Editing a minibinder against a YdbL family protein

The target is a YdbL family protein from Photobacterium leiognathi, possibly one domain of it: MALTLQQAKQQGLIGEANTGYVASVQSEPTAQVKQLVDDTNQKRKLGYQQISQQNNMSIEEVTALGRAKAKQKTLPGYYFQTKTGEWIKK

The starting binder is a 94-residue miniprotein: NRRERRRLARLLRNLPTASDATIREMQEIVRRLTDDEFDEFMEDMRRDPFAPEQLLLELAREEGDGGGRRRRRRNRRRLLAYLEISLMSPLIDQ

Co-folded model of the target and the binder:
């Protein structure tokens, strides 16, 4: 069975980065974790691009809103990255 | 109109669990508000102890021209985009 994003977050392998995207919490992630990060972020980027076009906003502005949303949605015990780059469990 | 502002504020308090239909309802309310009603809504959000803090911080960011109409138009666009991002729940929640 493939590792899901929810499982990876639950295990502390992936968290919400300070960029509006997900990232590996570990400095040396497995190939499986890397692929999941890349796949998730590709889908997010497409969504941010669509919202950017629909609302006549820069991609940077939309991605910043995505960062705020992702932090808001991060469950207790799951990782998010601070503005200074530290990984913190909520 | 005052009723719509209060409903929007109430719905936003529960945004993390809101259905797609509810999120779309919020967007329609935001689009229907007059400029004055939107300004009052933003002020209500600043005073509401239950308002989502992260949304307020992002909407309050000031970049570029400081004109009220331009700021208001920008903040309305930002709120609509934030709600649209909430419809991406599978990408962010997973």
């Amino acid at each position: 069975m493939a590792l899901t994003l929810q499982q990876a977050k639950q295990q502390g392998l992936i968290g919400e980065a300070n960029t509006g995207y997900v990232a590996s919490v570990q400095s040396e992630p497995t190939a499986q974790v890397k692929q999941l990060v890349d796949d998730t972020n590709q889908k997010r980027k497409l969504g941010y691009q669509q919202i950017s076009q629909q609302n006549n906003m820069s991609i940077e502005e939309v991605t910043a809103l995505g960062r705020a949303k992702a932090k808001q949605k991060t469950l207790p015990g799951y990782y998010f990255q601070t503005k200074t780059g530290e990984w913190i469990k909520k | 109109n005052r009723r719509e502002r209060r409903r929007l504020a109430r719905l936003l308090r529960n945004l993390p669990t809101a259905s797609d239909a509810t999120i779309r309802e919020m967007q329609e309310i935001v689009r229907r508000l007059t400029d004055d009603e939107f300004d009052e809504f933003m002020e209500d959000m600043r005073r509401d102890p239950f308002a989502p803090e992260q949304l307020l911080l992002e909407l309050a960011r000031e970049e570029g021209d400081g004109g009220g109409r331009r700021r208001r138009r920008r903040n309305r666009r930002r709120l609509l985009a934030y709600l649209e991002i909430s419809l991406m729940s599978p990408l962010i929640d997973q």

The site is mostly helical. The target offers nonpolar surface at Y48, I51, M57 and L65, bordered by polar N55 and Q72, acidic E61, and basic R44, K69 and K73. The binder meets it mainly with its fifth helix and the tail that follows. All structures and outcomes here are computational predictions, not measured results. Each round edits the working design, the best so far, and is compared with it.

What does R77W+A81I+Y82Q+Q94L do? On the binder's fifth helix, R77 grazes the target's N55–M57 stretch, A81 rests on M57, and Y82 lies against L65, A68 and K69 while hydrogen-bonding to Q72. Terminal Q94 touches target L5. The variant ranks far lower, with no reliable placement. Losing the tyrosine ring may hurt, but the edits cannot be separated.

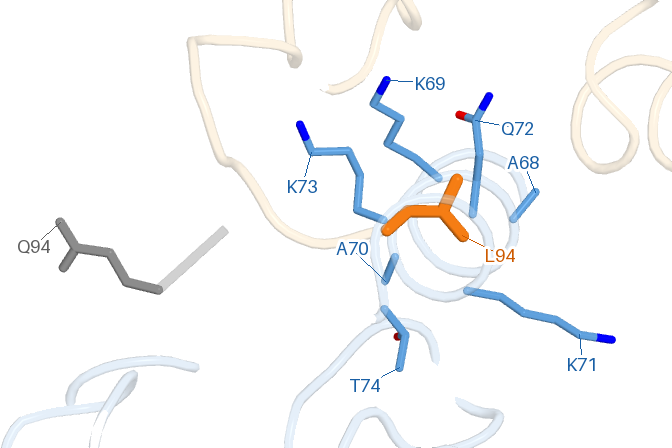
Q94L, overlaid on the earlier pose near target A68–T74, with old side chains gray, new ones orange and target residues blue. Throughout, dashed lines are the polar contacts of just the one model drawn; the text goes by what most predictions agree on, which may be fewer bonds.

How about A81R+I92V? Binder A81 meets M57, and tail residue I92 contacts the target's R44, K69, A70 and K73. The calculation strongly disfavors the pair and finds no convincing complex. A long, charged arginine may fit poorly where a methyl group sat.

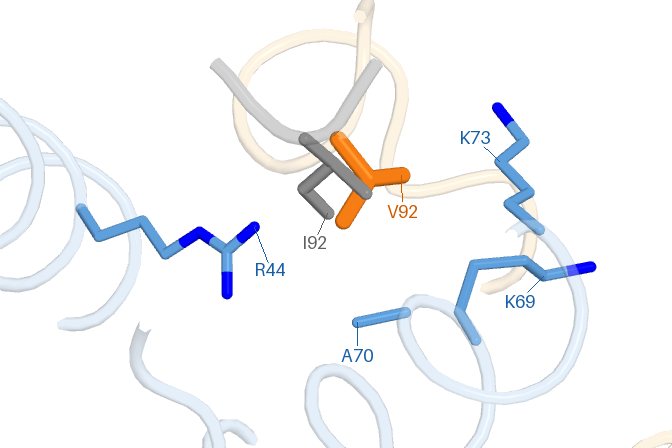
I92V beside target R44, K69, A70 and K73.

What happens with R3I+L55P+P90T+L91I? Binder R3 in the first helix, L55 in the fourth and P90 in the tail have no lasting target contacts, while L91 touches K43 and R44, hydrogen-bonding to the latter through its backbone. The modelled interaction gets stronger, and this becomes the working design. P55 now rests on A68, T90 touches K43 and takes over the backbone bond to R44, and I91 reaches R44, Y48, K69 and A70. I3 makes no steady contact, and binder E58 loses its salt bridge to R67. Removing the tail's proline may let it settle against more nonpolar surface, though no edit is tested alone.

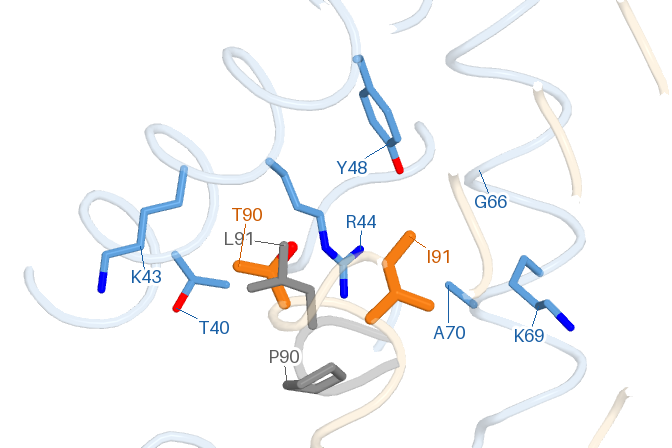
L91I+P90T near target T40, K43, R44, Y48 and K69, with the old binder overlaid on the new pose.

Where does R77Q+A81Y+S86G+M88F land? Binder R77 and A81 sit by M57, S86 hydrogen-bonds to K69, and M88, just past the helix, lies against R44, G47, Y48 and I51. It ranks much lower, without a dependable pose. The new rings may crowd the interface, and glycine both removes a hydroxyl and tends to loosen helices.

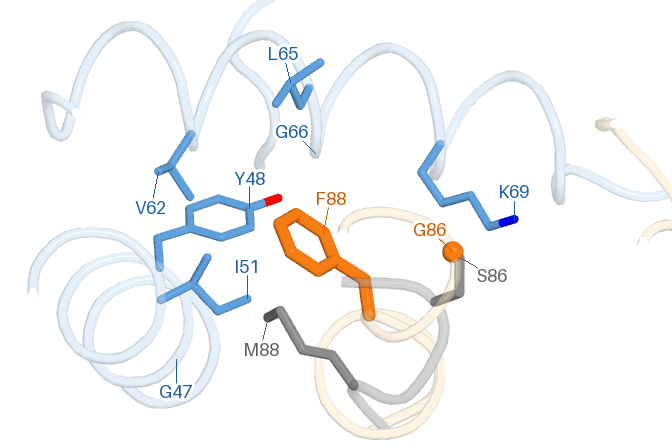
M88F+S86G with target G47, Y48, I51, L65 and K69.

What comes of R77L+A81E? Binder R77 only brushes the target, and A81 leans on M57. Predicted binding is far weaker, and the docking is uncertain. Glutamate could be costly to bury against methionine.

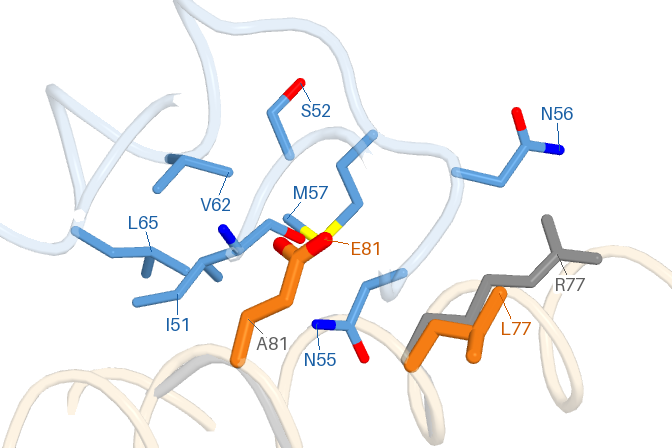
A81E+R77L, overlaid on the earlier pose near target I51, N55, M57 and L65.

How does E53Y+E84Y fare? Binder E53, in a loop, hydrogen-bonds to Q72, while E84 on the fifth helix lies against I51. The pair is heavily disfavored by the calculation and yields no trustworthy structure. One possible cost is removing two negative charges near a lysine-rich surface.

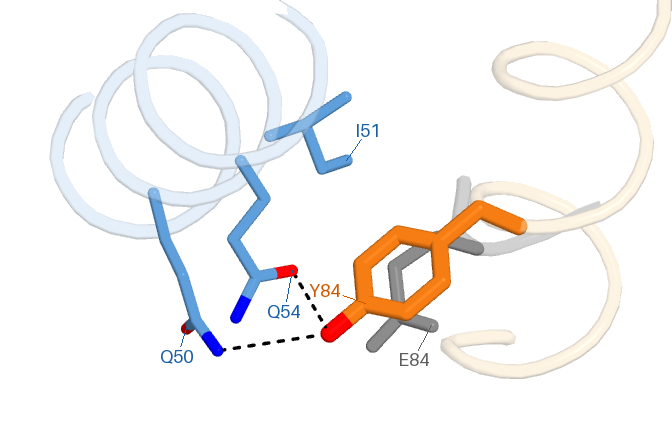
E84Y beside target Q50, I51 and Q54.

And P16Q+R78W+E84I+M88D? Binder P16 bonds to K73 through its backbone, R78 touches M57 and forms a salt bridge with E61, E84 meets I51, and M88 covers the patch around Y48. The design ranks lower, and its pose shifts. Q16 only skims the target, W78 hydrogen-bonds to E61 and touches L65, I84 stays on I51, and D88 has no stable contact. The lost salt bridge and methionine packing are plausible costs.

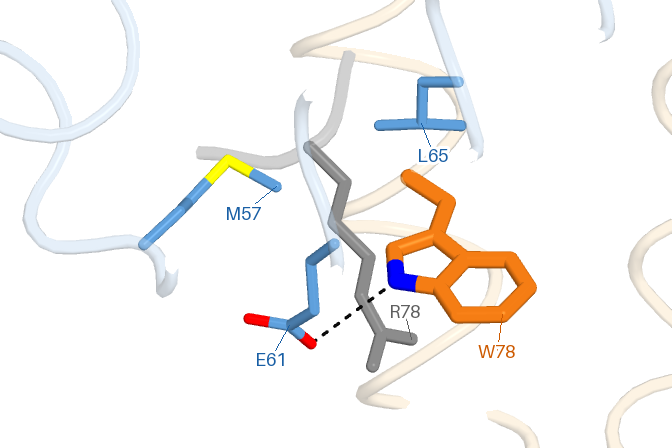
R78W with target M57, E61 and L65.

What follows from E53P+R77L+E84V+M88W? Binder E53 bonds to Q72, R77 skims the target near N56, and E84 and M88 share I51. The modelled interaction gets much weaker, with no credible arrangement. Rigid tryptophan may fail to follow a surface that flexible methionine can.

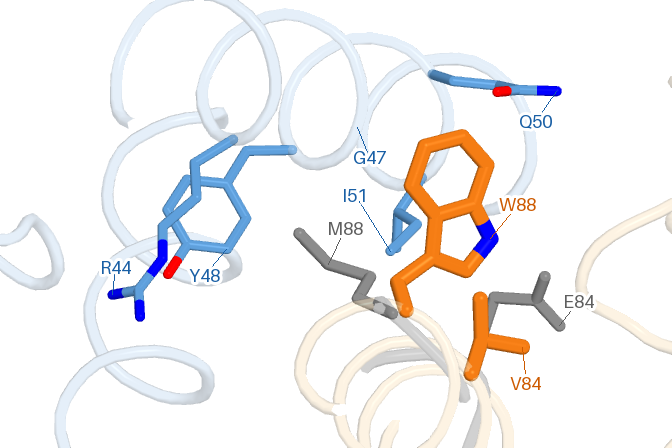
M88W+E84V near target R44, G47, Y48, Q50 and I51.

What about P55F+R77A+R78W+S86V? Binder P55 rests on A68, R77 is peripheral, R78 pairs with E61, and S86 bonds to K69. The calculation disfavors the set. In a shifted pose, A77 touches M57 and W78 touches L65, but F55 has no steady partner and V86 hardly reaches K69. The added nonpolar contacts apparently fail to repay the lost polar ones.

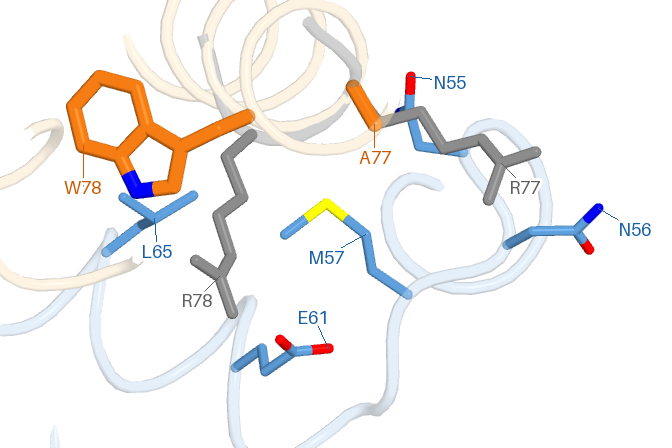
R78W+R77A with target N55, N56, M57, E61 and L65.

How does P55S+A81G+Y82M+S86T compare? These binder residues contact A68, M57, L65 and K69 respectively, with Y82 also reaching K69 and Q72. The variant ranks far lower and cannot be placed with confidence. Glycine and threonine suit helices less well than alanine and serine, so the contact helix may suffer.

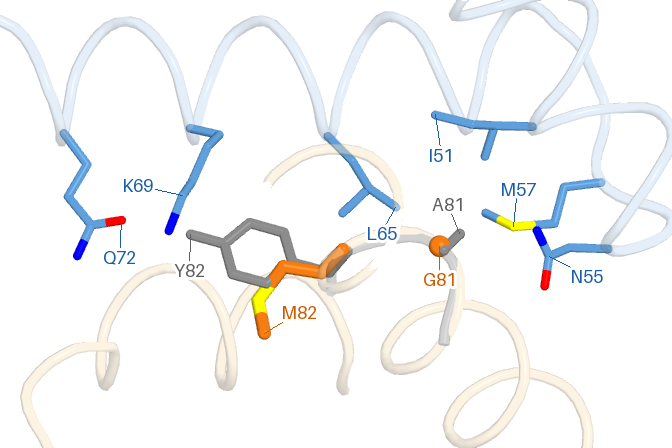
Y82M+A81G near target I51, M57, L65, K69 and Q72.

What is the effect of A81S+E84T? Binder A81 sits on M57 and E84 on I51. The design is predicted to bind much more weakly. S81 hydrogen-bonds to N55 instead of touching M57, and T84 keeps I51, but binder M88 loses R44 and Y48, and P16 loses its bond to K73. The new hydrogen bond seems a poor trade for that packing.

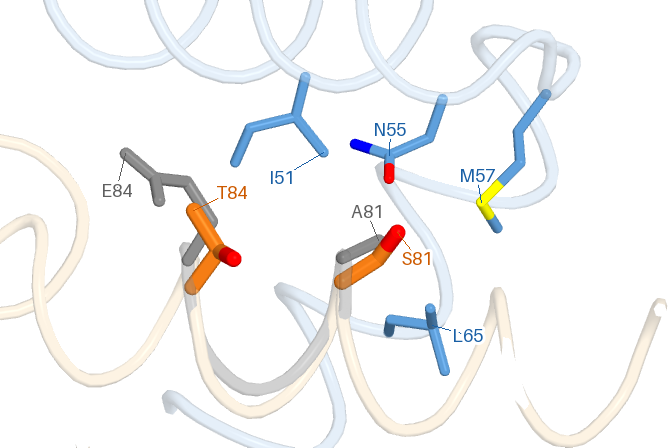
A81S+E84T with target I51, N55, M57 and L65.

Where does A81L+I91V rank? Binder A81 touches M57, while I91 spans R44, Y48, K69 and A70. It ranks far below the working design. The pose moves: L81 reaches N55, M57 and L65, but binder Y82 loses L65. V91 keeps Y48 and bonds to R44 through its backbone, yet misses K69 and A70. Leucine may displace the helix, and valine may be too short.

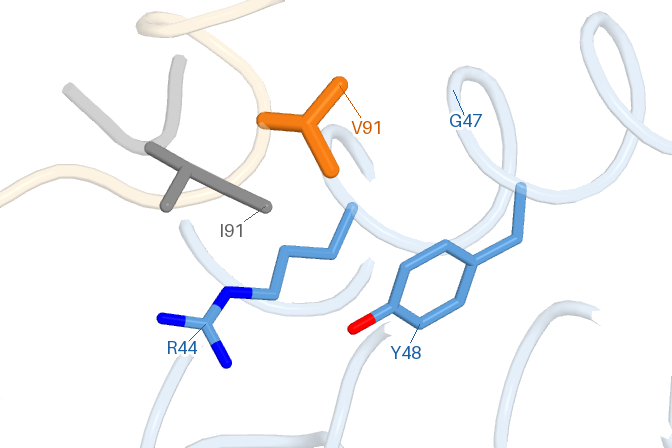
I91V beside target R44, G47 and Y48, with the old binder overlaid on the new pose.

What does E4D+P55A+N75V+T90V bring? Binder E4 and N75, both helical, lack steady target contacts. P55 touches A68, and T90 meets K43 and bonds to R44. The calculation strongly disfavors it. V90 retains those contacts and D4 and V75 add none, while A55 loses A68, binder I91 loses K69, and P16 loses its bond to K73. These scattered losses do not single out a cause.

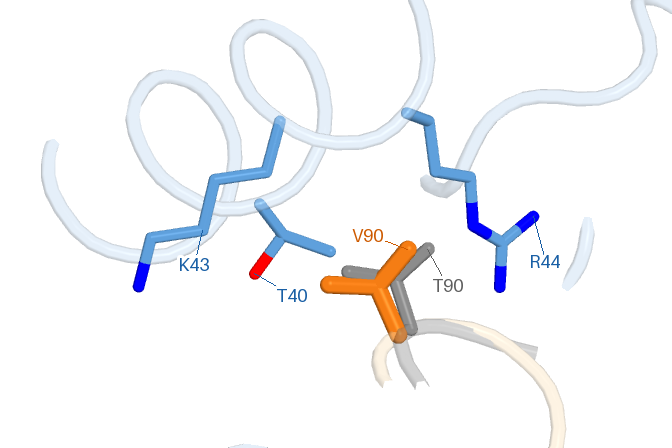
T90V with target T40, K43 and R44.

How does A81L+E84S turn out? The binder's original side chains meet M57 and I51, about a helical turn apart. Predicted binding is much weaker, and no reliable pose emerges. Both larger and smaller replacements for A81 have now appeared in losing variants, suggesting an exacting fit, although other edits always accompany them.

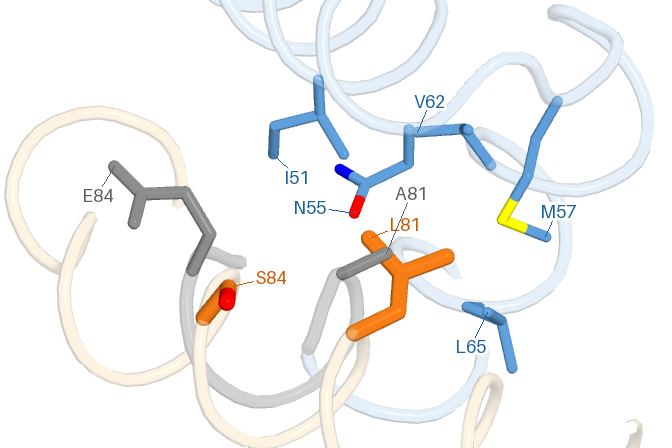
A81L+E84S near target I51, N55, M57, V62 and L65.

What happens with E84Q+I92N? Binder E84 lies on I51, and I92 by now only grazes K73. The pair is favored by the calculation and becomes the working design. Q84 keeps I51 and adds hydrogen bonds to Q54 and N55, while N92 hydrogen-bonds to K73. Binder R78 loses M57, and Y82 loses its bond to Q72. Glutamine preserves glutamate's reach while both donating and accepting hydrogen bonds, which probably suits this polar rim, but the credit belongs to the pair.

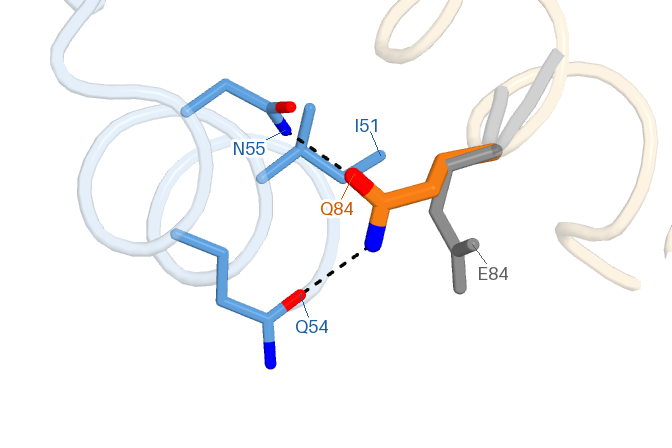
E84Q with target I51, Q54 and N55.

And L59F+S86A+T90V+I91N? On the binder, fourth-helix L59 brushes L65, S86 bonds to K69, T90 lies along T40, K43 and R44, and I91 contacts R44, Y48 and K69. The modelled interaction gets far weaker. F59 settles on L65, but A86 cannot form the serine's bond, and neither V90 nor N91 stays in contact. Polar asparagine likely suits the isoleucine's nonpolar seat poorly.

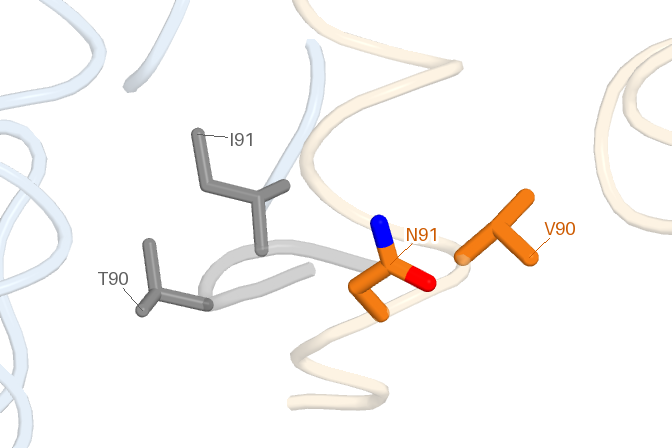
I91N+T90V, with the old binder overlaid on the new pose and no target residues drawn.

What comes of L11Y+S89P? Neither L11 in the binder's first helix nor S89 in its tail steadily touches the target. The variant ranks much lower. The replacements make no lasting contact either, yet binder P16 loses its bond to K73, and E53 loses Q72 and its salt bridge with K69. The effect looks indirect, perhaps through the binder's shape.

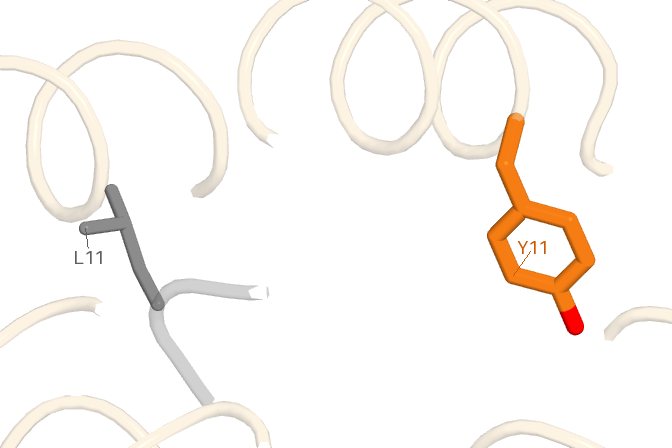
L11Y, with the old binder overlaid on the new pose and no target residues drawn.

How does P55T+Y82E+Q84F+N92T fare? Binder P55 contacts A68 and Q72, Y82 covers L65 and K69, Q84 touches I51 and bonds to Q54 and N55, and N92 bonds to K73. It is predicted to bind far more weakly. T55 loses contact, E82 and T92 only skim the target, and F84 keeps I51 without the hydrogen bonds. Losing packing and polar bonds together probably explains the drop.

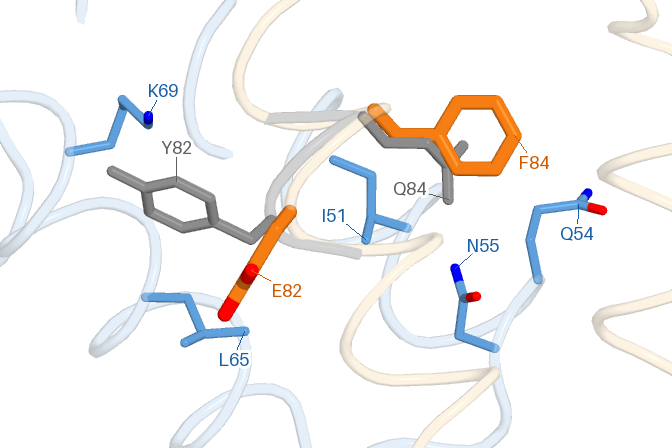
Q84F+Y82E near target I51, Q54, N55, L65 and K69.

The best design carries R3I+L55P+E84Q+P90T+L91I+I92N, ranks far higher than the start, and has a confidently predicted interface: NRIERRRLARLLRNLPTASDATIREMQEIVRRLTDDEFDEFMEDMRRDPFAPEQPLLELAREEGDGGGRRRRRRNRRRLLAYLQISLMSTINDQ

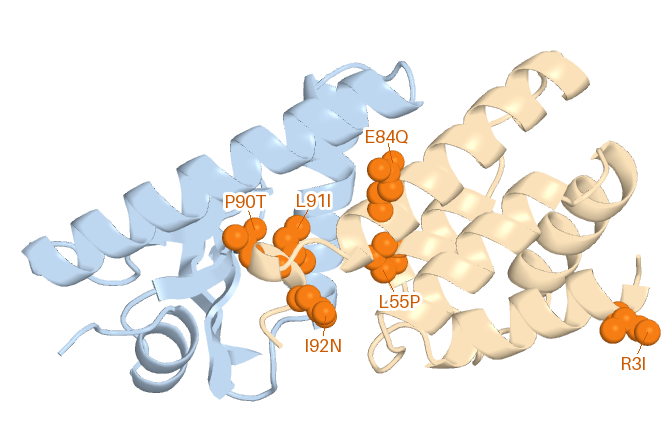
The whole final complex, with the target pale blue, the binder pale orange and side chains that differ from the start as orange spheres.

For this target, the predictions favor a nonpolar center with well-matched polar edges, though the grouped edits make each position's preference an inference. On the binder, that means alanine at 81 against M57, an aromatic Y82 and aliphatic I85 against L65 and K69, flexible M88 and branched I91 around Y48 and R44, and compact P55 on A68. At the edges, they favor R78 opposite E61, an amide at 84 reaching Q54 and N55, E53 and S86 engaging K69, T90 with its backbone bond to R44, and N92 and the P16 backbone bonding to K73. They argue against resizing A81, putting rings or charge at 88, shortening I91 or making it polar, placing proline at 89, and trading the edge's polar partners for hydrophobic bulk.